# Substitutions in an antibody Fv directed at the nucleoside-triphosphatase THEP1

The site on THEP1, a nucleoside-triphosphatase from Sulfolobaceae, posed a problem of mixed chemistry. Its helices, strands and loops placed hydrophobic side chains beside amides, hydroxyls and charges of both signs. A binder had to cover the nonpolar surface while offering partners to the polar groups that it shielded from water.

Target sequence: MLEESKNALRVFITGNPGVGKTTILLFLINKLSENNYKVAGFYCPEVRENGRRIGFRIVDITTNEGDWLAKENAPGRVKIGKYTVLEDSAKRITEITLSNINKADVLAIDEIGPMELKIPTIKKLIETILNNQKPLIAVLHRTQKPMGGRIYVITVENRDSIKYEILNYILSSLD

Starting Fv: VH: QITLKESGPTLVKPTQTLTLTCTFSGFSLKTKGVAGSWIRQPPGKALEWLASIKSDDDKNYNPSLKSRLTVTKDTSKNQVVLTMTNMDPVDTATYYCARWYEGAFDYWGQGTLVTVSS VL: DIQMTQSPSSLSTSVGDRVTITCRASQDVYPLLAWYQQKPGKAPKLLIYDADVLYSGVASRFSGSGSGTDFTFTISSLQPEDVATYFCQQNLLMRITFGQGTKLEIK

All structures and effects on binding described here were computed, and none was measured. Residues are numbered sequentially along each chain. Each round modified the best design so far, called the reference, and was judged against it.

Round 1. Heavy D56->Q, in CDR-H2, was predicted to be strongly deleterious. The aspartate had rested against target N36 and formed a salt bridge with target K38, both loop residues. Glutamine is longer and uncharged, so loss of the ion pair was a plausible cause, although the variant could not be placed reliably on the target. The starting design remained the reference.

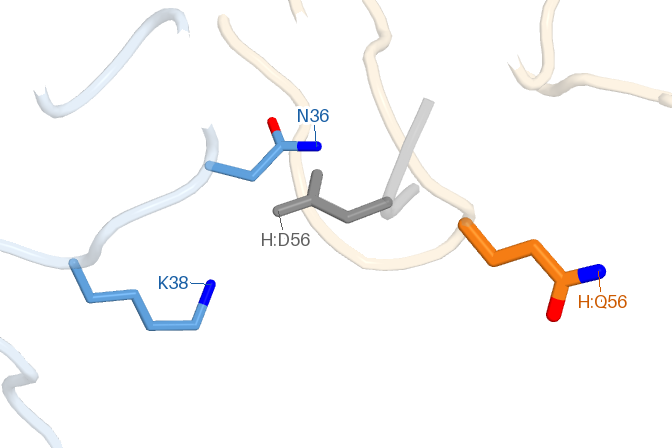
Heavy D56->Q, overlaid on the earlier design's pose, with the old side chain in gray, the new one in orange and target N36 and K38 in blue. In every panel, a dashed line is a polar contact in that particular model; the text counts only contacts that most of the models share.

Round 2. With heavy G103->A, in CDR-H3, predicted binding was much weaker, and the substitution was dropped. The glycine had only grazed target E34, and the alanine variant gave no dependable binding geometry. Such a large effect from one methyl group suggested that the position lacked room for a side chain or needed a backbone conformation that favors glycine.

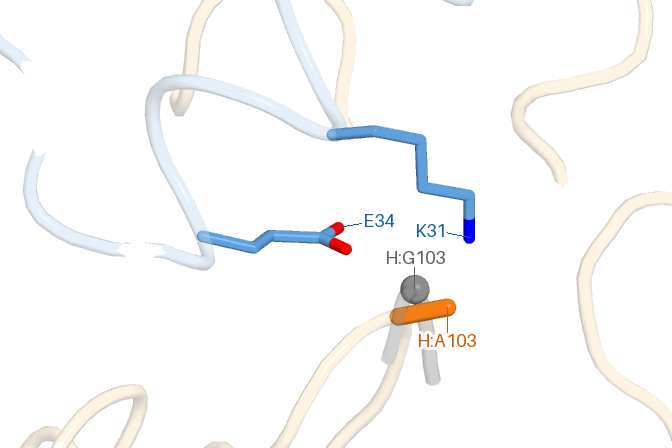
Heavy G103->A beside target K31 and E34.

Round 3. Light M94->L, in CDR-L3, outperformed the reference in silico. Methionine had made no consistent contact with the target, whereas leucine lightly touched the target's helical residues N30, S33 and E34. The branched, less flexible side chain may have settled more readily against the helix, though such faint contacts were only a partial explanation. This variant became the reference.

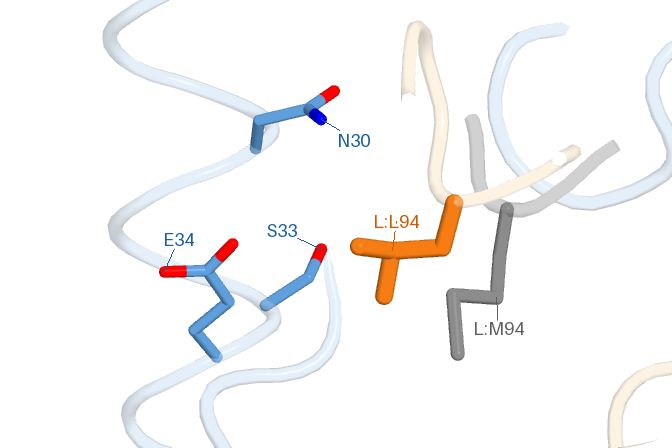
Light M94->L with target N30, S33 and E34.

Round 4. The predicted effect of heavy K54->L, in CDR-H2, was negative. Lysine had donated a hydrogen bond to the backbone of target S33; leucine, which has no side-chain donor, lay against target E34 instead. Light Y30 and L94 gained packing, but light P31 and L32 lost some, and the salt bridge from light D50 to target K31 disappeared. The cost may have come from both the missing hydrogen bond and this wider rearrangement. Lysine was retained.

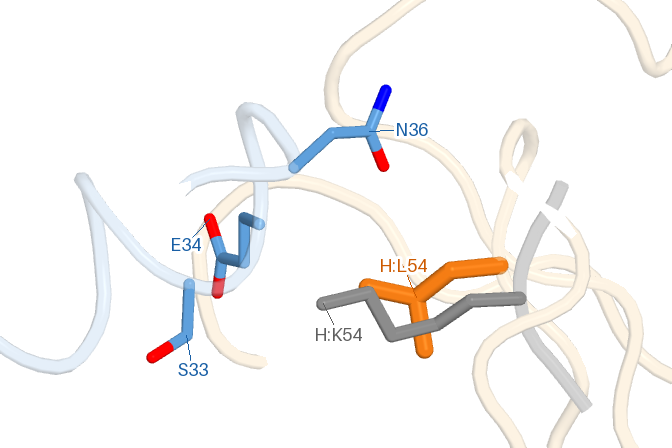
Heavy K54->L near target S33, E34 and N36.

Round 5. The variant carrying light R95->P, in CDR-L3, was predicted to bind far more weakly and was set aside. Arginine had hydrogen-bonded to the backbone of target T63 and packed against target N64. No reliable complex emerged with proline, which cannot donate that bond and whose ring may also have distorted the loop.

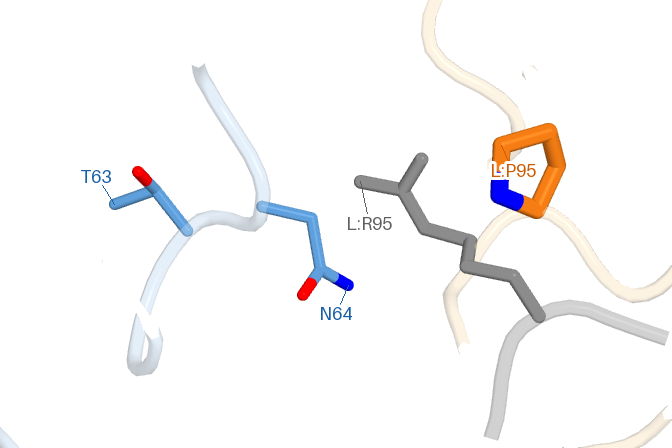
Light R95->P with target T63 and N64.

Round 6. Heavy G33->Y, in CDR-H1, underperformed in silico. Glycine had shared a backbone-to-backbone hydrogen bond with target E34. Tyrosine lacked this bond and leaned on target N35, which heavy K32 ceased to contact, while light D28 gained a hydrogen bond to target T23. The bulky ring probably hindered the loop's close approach to the helix. The reference was unchanged.

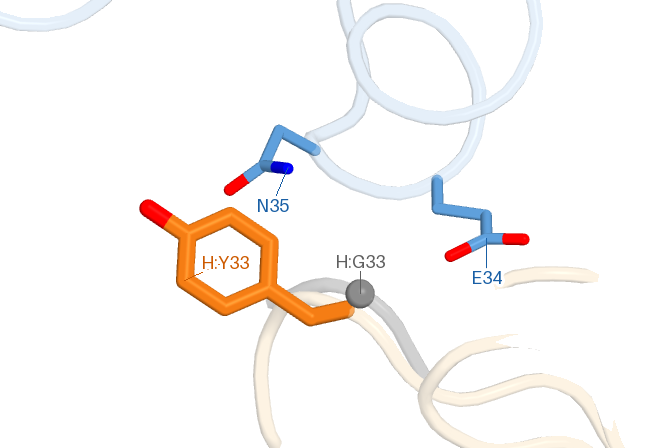
Heavy G33->Y beside target E34 and N35.

Round 7. Heavy D56->H was combined with light Y30->Q, in CDR-L1, and the predicted effect was strongly negative. Histidine still packed against target N36 and added a hydrogen bond to it, but the salt bridge to target K38 was lost. Glutamine contacted target T23, as tyrosine had. The missing charge was a candidate cause, in line with round 1, but its effect could not be separated from removal of the aromatic ring. Neither substitution was kept.

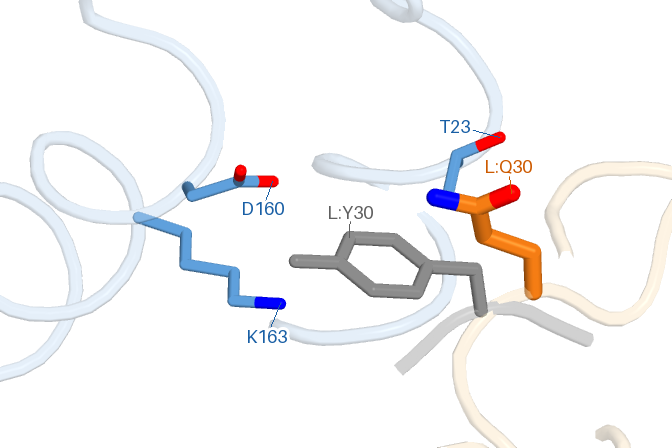
Light Y30->Q with target T23, D160 and K163.

Round 8. Predicted binding was far weaker after light L32->D, in CDR-L1. Leucine had covered target F27 and N30, whereas the aspartate variant had no trustworthy placement. A carboxylate next to a phenyl ring would be expected to shed water with little compensation, besides giving up hydrophobic contact. Leucine stayed.

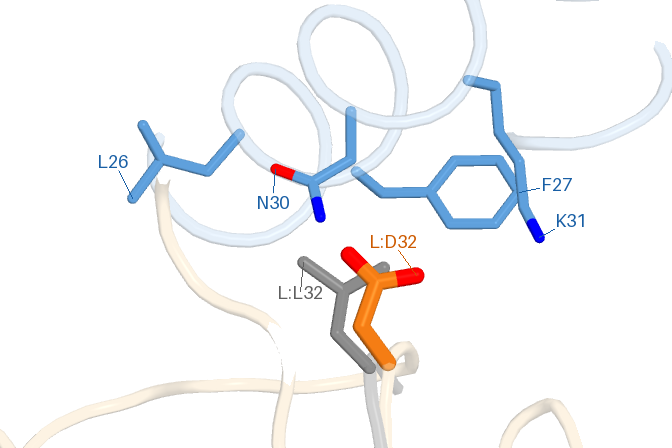
Light L32->D, overlaid on the earlier design's pose, with target L26, F27, N30 and K31.

Round 9. Light L92->I and light L94->V, both in CDR-L3, together underperformed in silico by a wide margin. Isoleucine preserved the packing against target L26, but the shorter valine lost the faint contacts with target N30, S33 and E34. New hydrogen bonds, from heavy K54 to target S33 and from light D28 to target T23, did not compensate. Reduced reach at light position 94, or two beta-branched residues in one loop, may have been responsible. The pair was discarded.

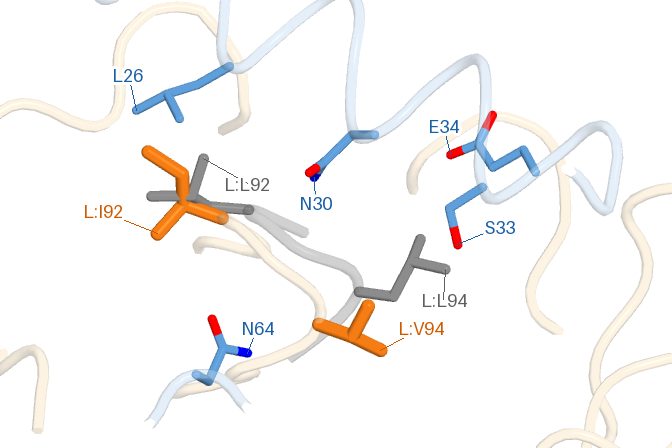
Light L92->I and light L94->V with target L26, N30, S33, E34 and N64.

Round 10. Heavy G103->R was predicted to be highly deleterious. In the current reference, the glycine backbone formed a hydrogen bond to target E34; with arginine, no credible bound arrangement was found. Although arginine could in principle pair with that glutamate, it fared as alanine had, suggesting that this part of CDR-H3 tolerated neither small nor large side chains. Glycine was kept.

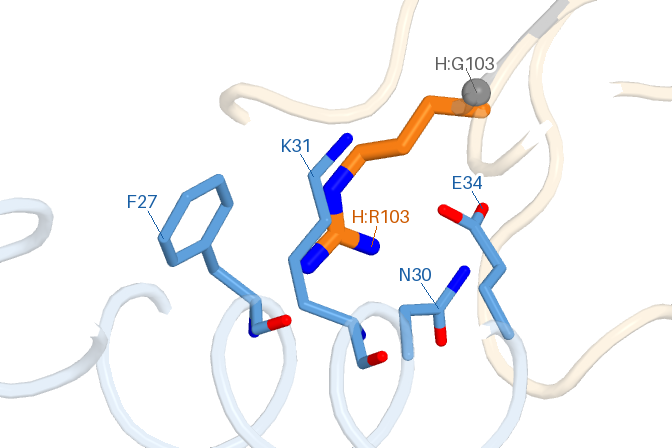
Heavy G103->R, overlaid on the earlier design's pose, with target F27, N30, K31 and E34.

Round 11. A variant with heavy K54->T and heavy D56->S was predicted to bind more weakly and was not carried forward. Threonine lost the hydrogen bond to the backbone of target S33 and merely brushed target N36. Serine stayed against target N36 but could not form the salt bridge to target K38, which paired with heavy D58 instead. Light D28 also gained a hydrogen bond to target T23. The replacement ion pair may explain why the penalty was smaller than in rounds 1 and 7.

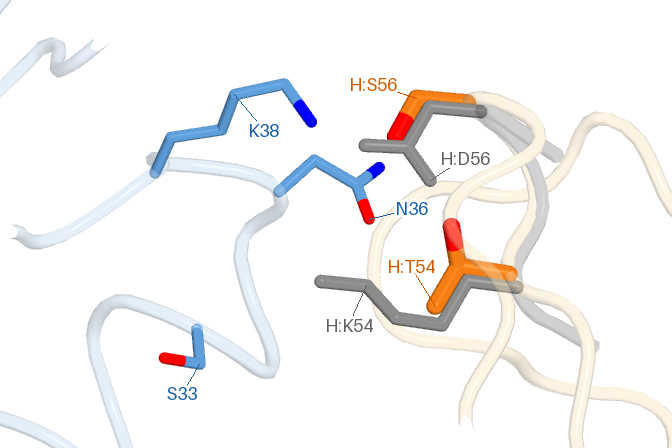
Heavy K54->T and heavy D56->S with target S33, N36 and K38.

Round 12. Heavy E102->N, in CDR-H3, together with light L92->V was predicted to be beneficial. Glutamate had made only glancing contact with target K31 and E34, whereas asparagine hydrogen-bonded to that lysine. Valine maintained the packing against target L26. Nearby, light L32 gained contact with target L26, and light L94 settled more firmly on target N30 and E34. The neutral amide may have relieved repulsion from target E34, and the smaller valine may have allowed a closer fit, but neither was tested alone. Both entered the reference.

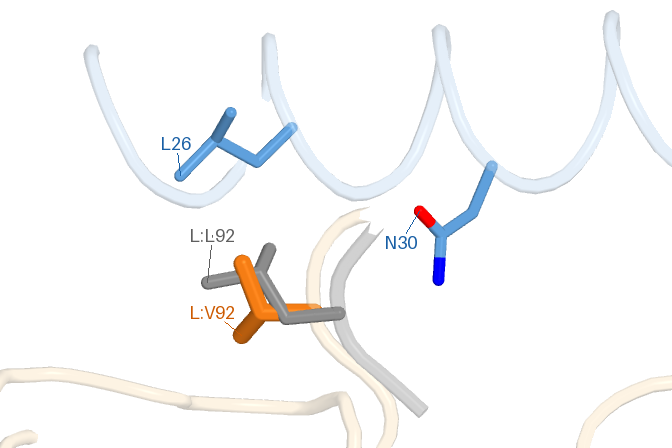
Light L92->V beside target L26 and N30.

Round 13. With light P31->I, in CDR-L1, the Fv was predicted to bind much more tightly. Proline had lain against target F27 and K163; isoleucine kept the lysine contact and exchanged the phenylalanine for target T23. Light Y30 gained packing against target T22 and L26, and the heavy G103 backbone regained its hydrogen bond to target E34. In return, light D28 lost contact with target T23, light L32 with target F27, and light Y30 its hydrogen bond to target D160. Replacing the rigid ring with a branched hydrophobic side chain plausibly let the loop reseat along the helix. The substitution was adopted.

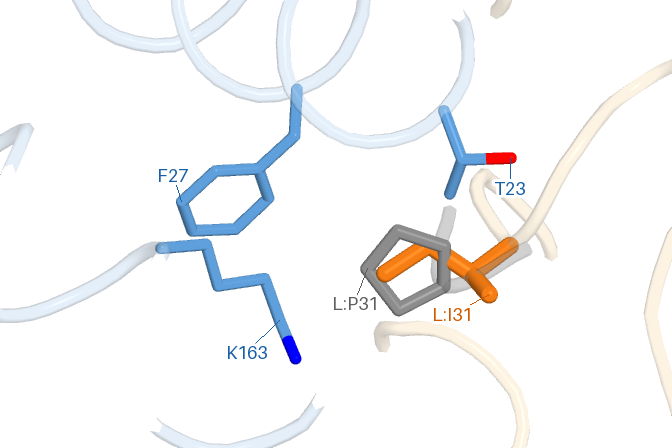
Light P31->I with target T23, F27 and K163.

Round 14. Heavy G33->S was predicted to be roughly neutral, so the reference stood. The backbone hydrogen bond to target E34 gave way to marginal contacts with target E34 and N35. That bond therefore appeared dispensable, and bulk became the likelier explanation for the tyrosine result in round 6.

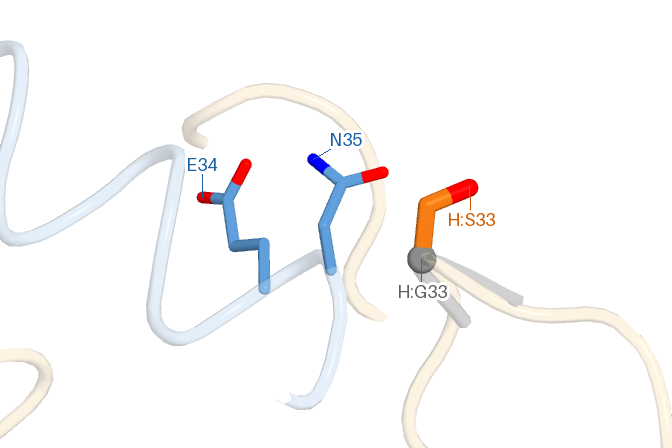
Heavy G33->S beside target E34 and N35.

Round 15. For heavy D56->S combined with light L93->N, in CDR-L3, the predicted effect was strongly negative. Leucine had nestled among target L26, I61 and N64, with its backbone hydrogen-bonded to target N30. The aspartate by now only packed against target N36. The variant could not be positioned with confidence. Putting a polar amide against nonpolar target side chains was a plausible cause, but the two substitutions were not separated, and neither was retained.

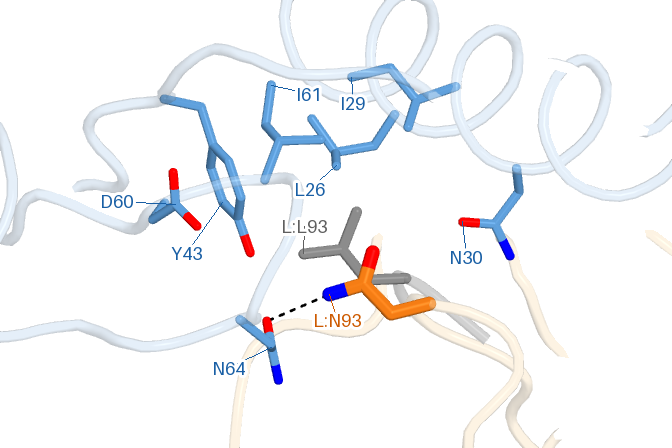
Light L93->N with target L26, I29, N30, Y43, D60, I61 and N64.

The best design overall was the variant from round 13, carrying heavy E102->N and light P31->I, L92->V and M94->L. Its interface was modelled with confidence, and its predicted binding was far stronger than that of the starting Fv.

Final Fv: VH: QITLKESGPTLVKPTQTLTLTCTFSGFSLKTKGVAGSWIRQPPGKALEWLASIKSDDDKNYNPSLKSRLTVTKDTSKNQVVLTMTNMDPVDTATYYCARWYNGAFDYWGQGTLVTVSS VL: DIQMTQSPSSLSTSVGDRVTITCRASQDVYILLAWYQQKPGKAPKLLIYDADVLYSGVASRFSGSGSGTDFTFTISSLQPEDVATYFCQQNVLLRITFGQGTKLEIK

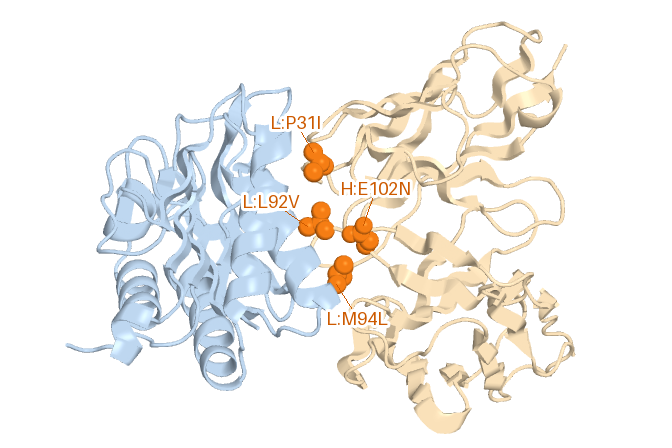
The whole final complex, with the target in pale blue, the binder in pale orange and the side chains that differ from the start as orange spheres.

On the light chain, the predictions favored hydrophobic side chains against the target's helical face. Light Y30, I31 and L32 together covered target T22, T23, L26 and K163. Light L93 spanned target L26, I61 and N64, and leucine was preferred to methionine at light position 94. Hydrogen bonds framed this patch, running from the light N91 and L93 backbones to target N30 and from light R95 to the backbone of target T63.

On the heavy chain, the predictions favored polar partners and compact loops. Heavy K54 bonded to the backbone of target S33, heavy S55 to target N36 and heavy W100 to target E34. Heavy N102 bonded to target K31, although its benefit was seen only alongside light V92. Every variant that replaced heavy D56 underperformed in silico, which supported keeping aspartate even though its salt bridge was absent from the final model. Heavy position 103 called for glycine, and heavy position 33 for glycine or serine. The changes to avoid, by these predictions, were added bulk at those two sites, loss of the donor at heavy position 54, a negative charge at light position 32, proline at light position 95 and, less certainly, a polar side chain at light position 93.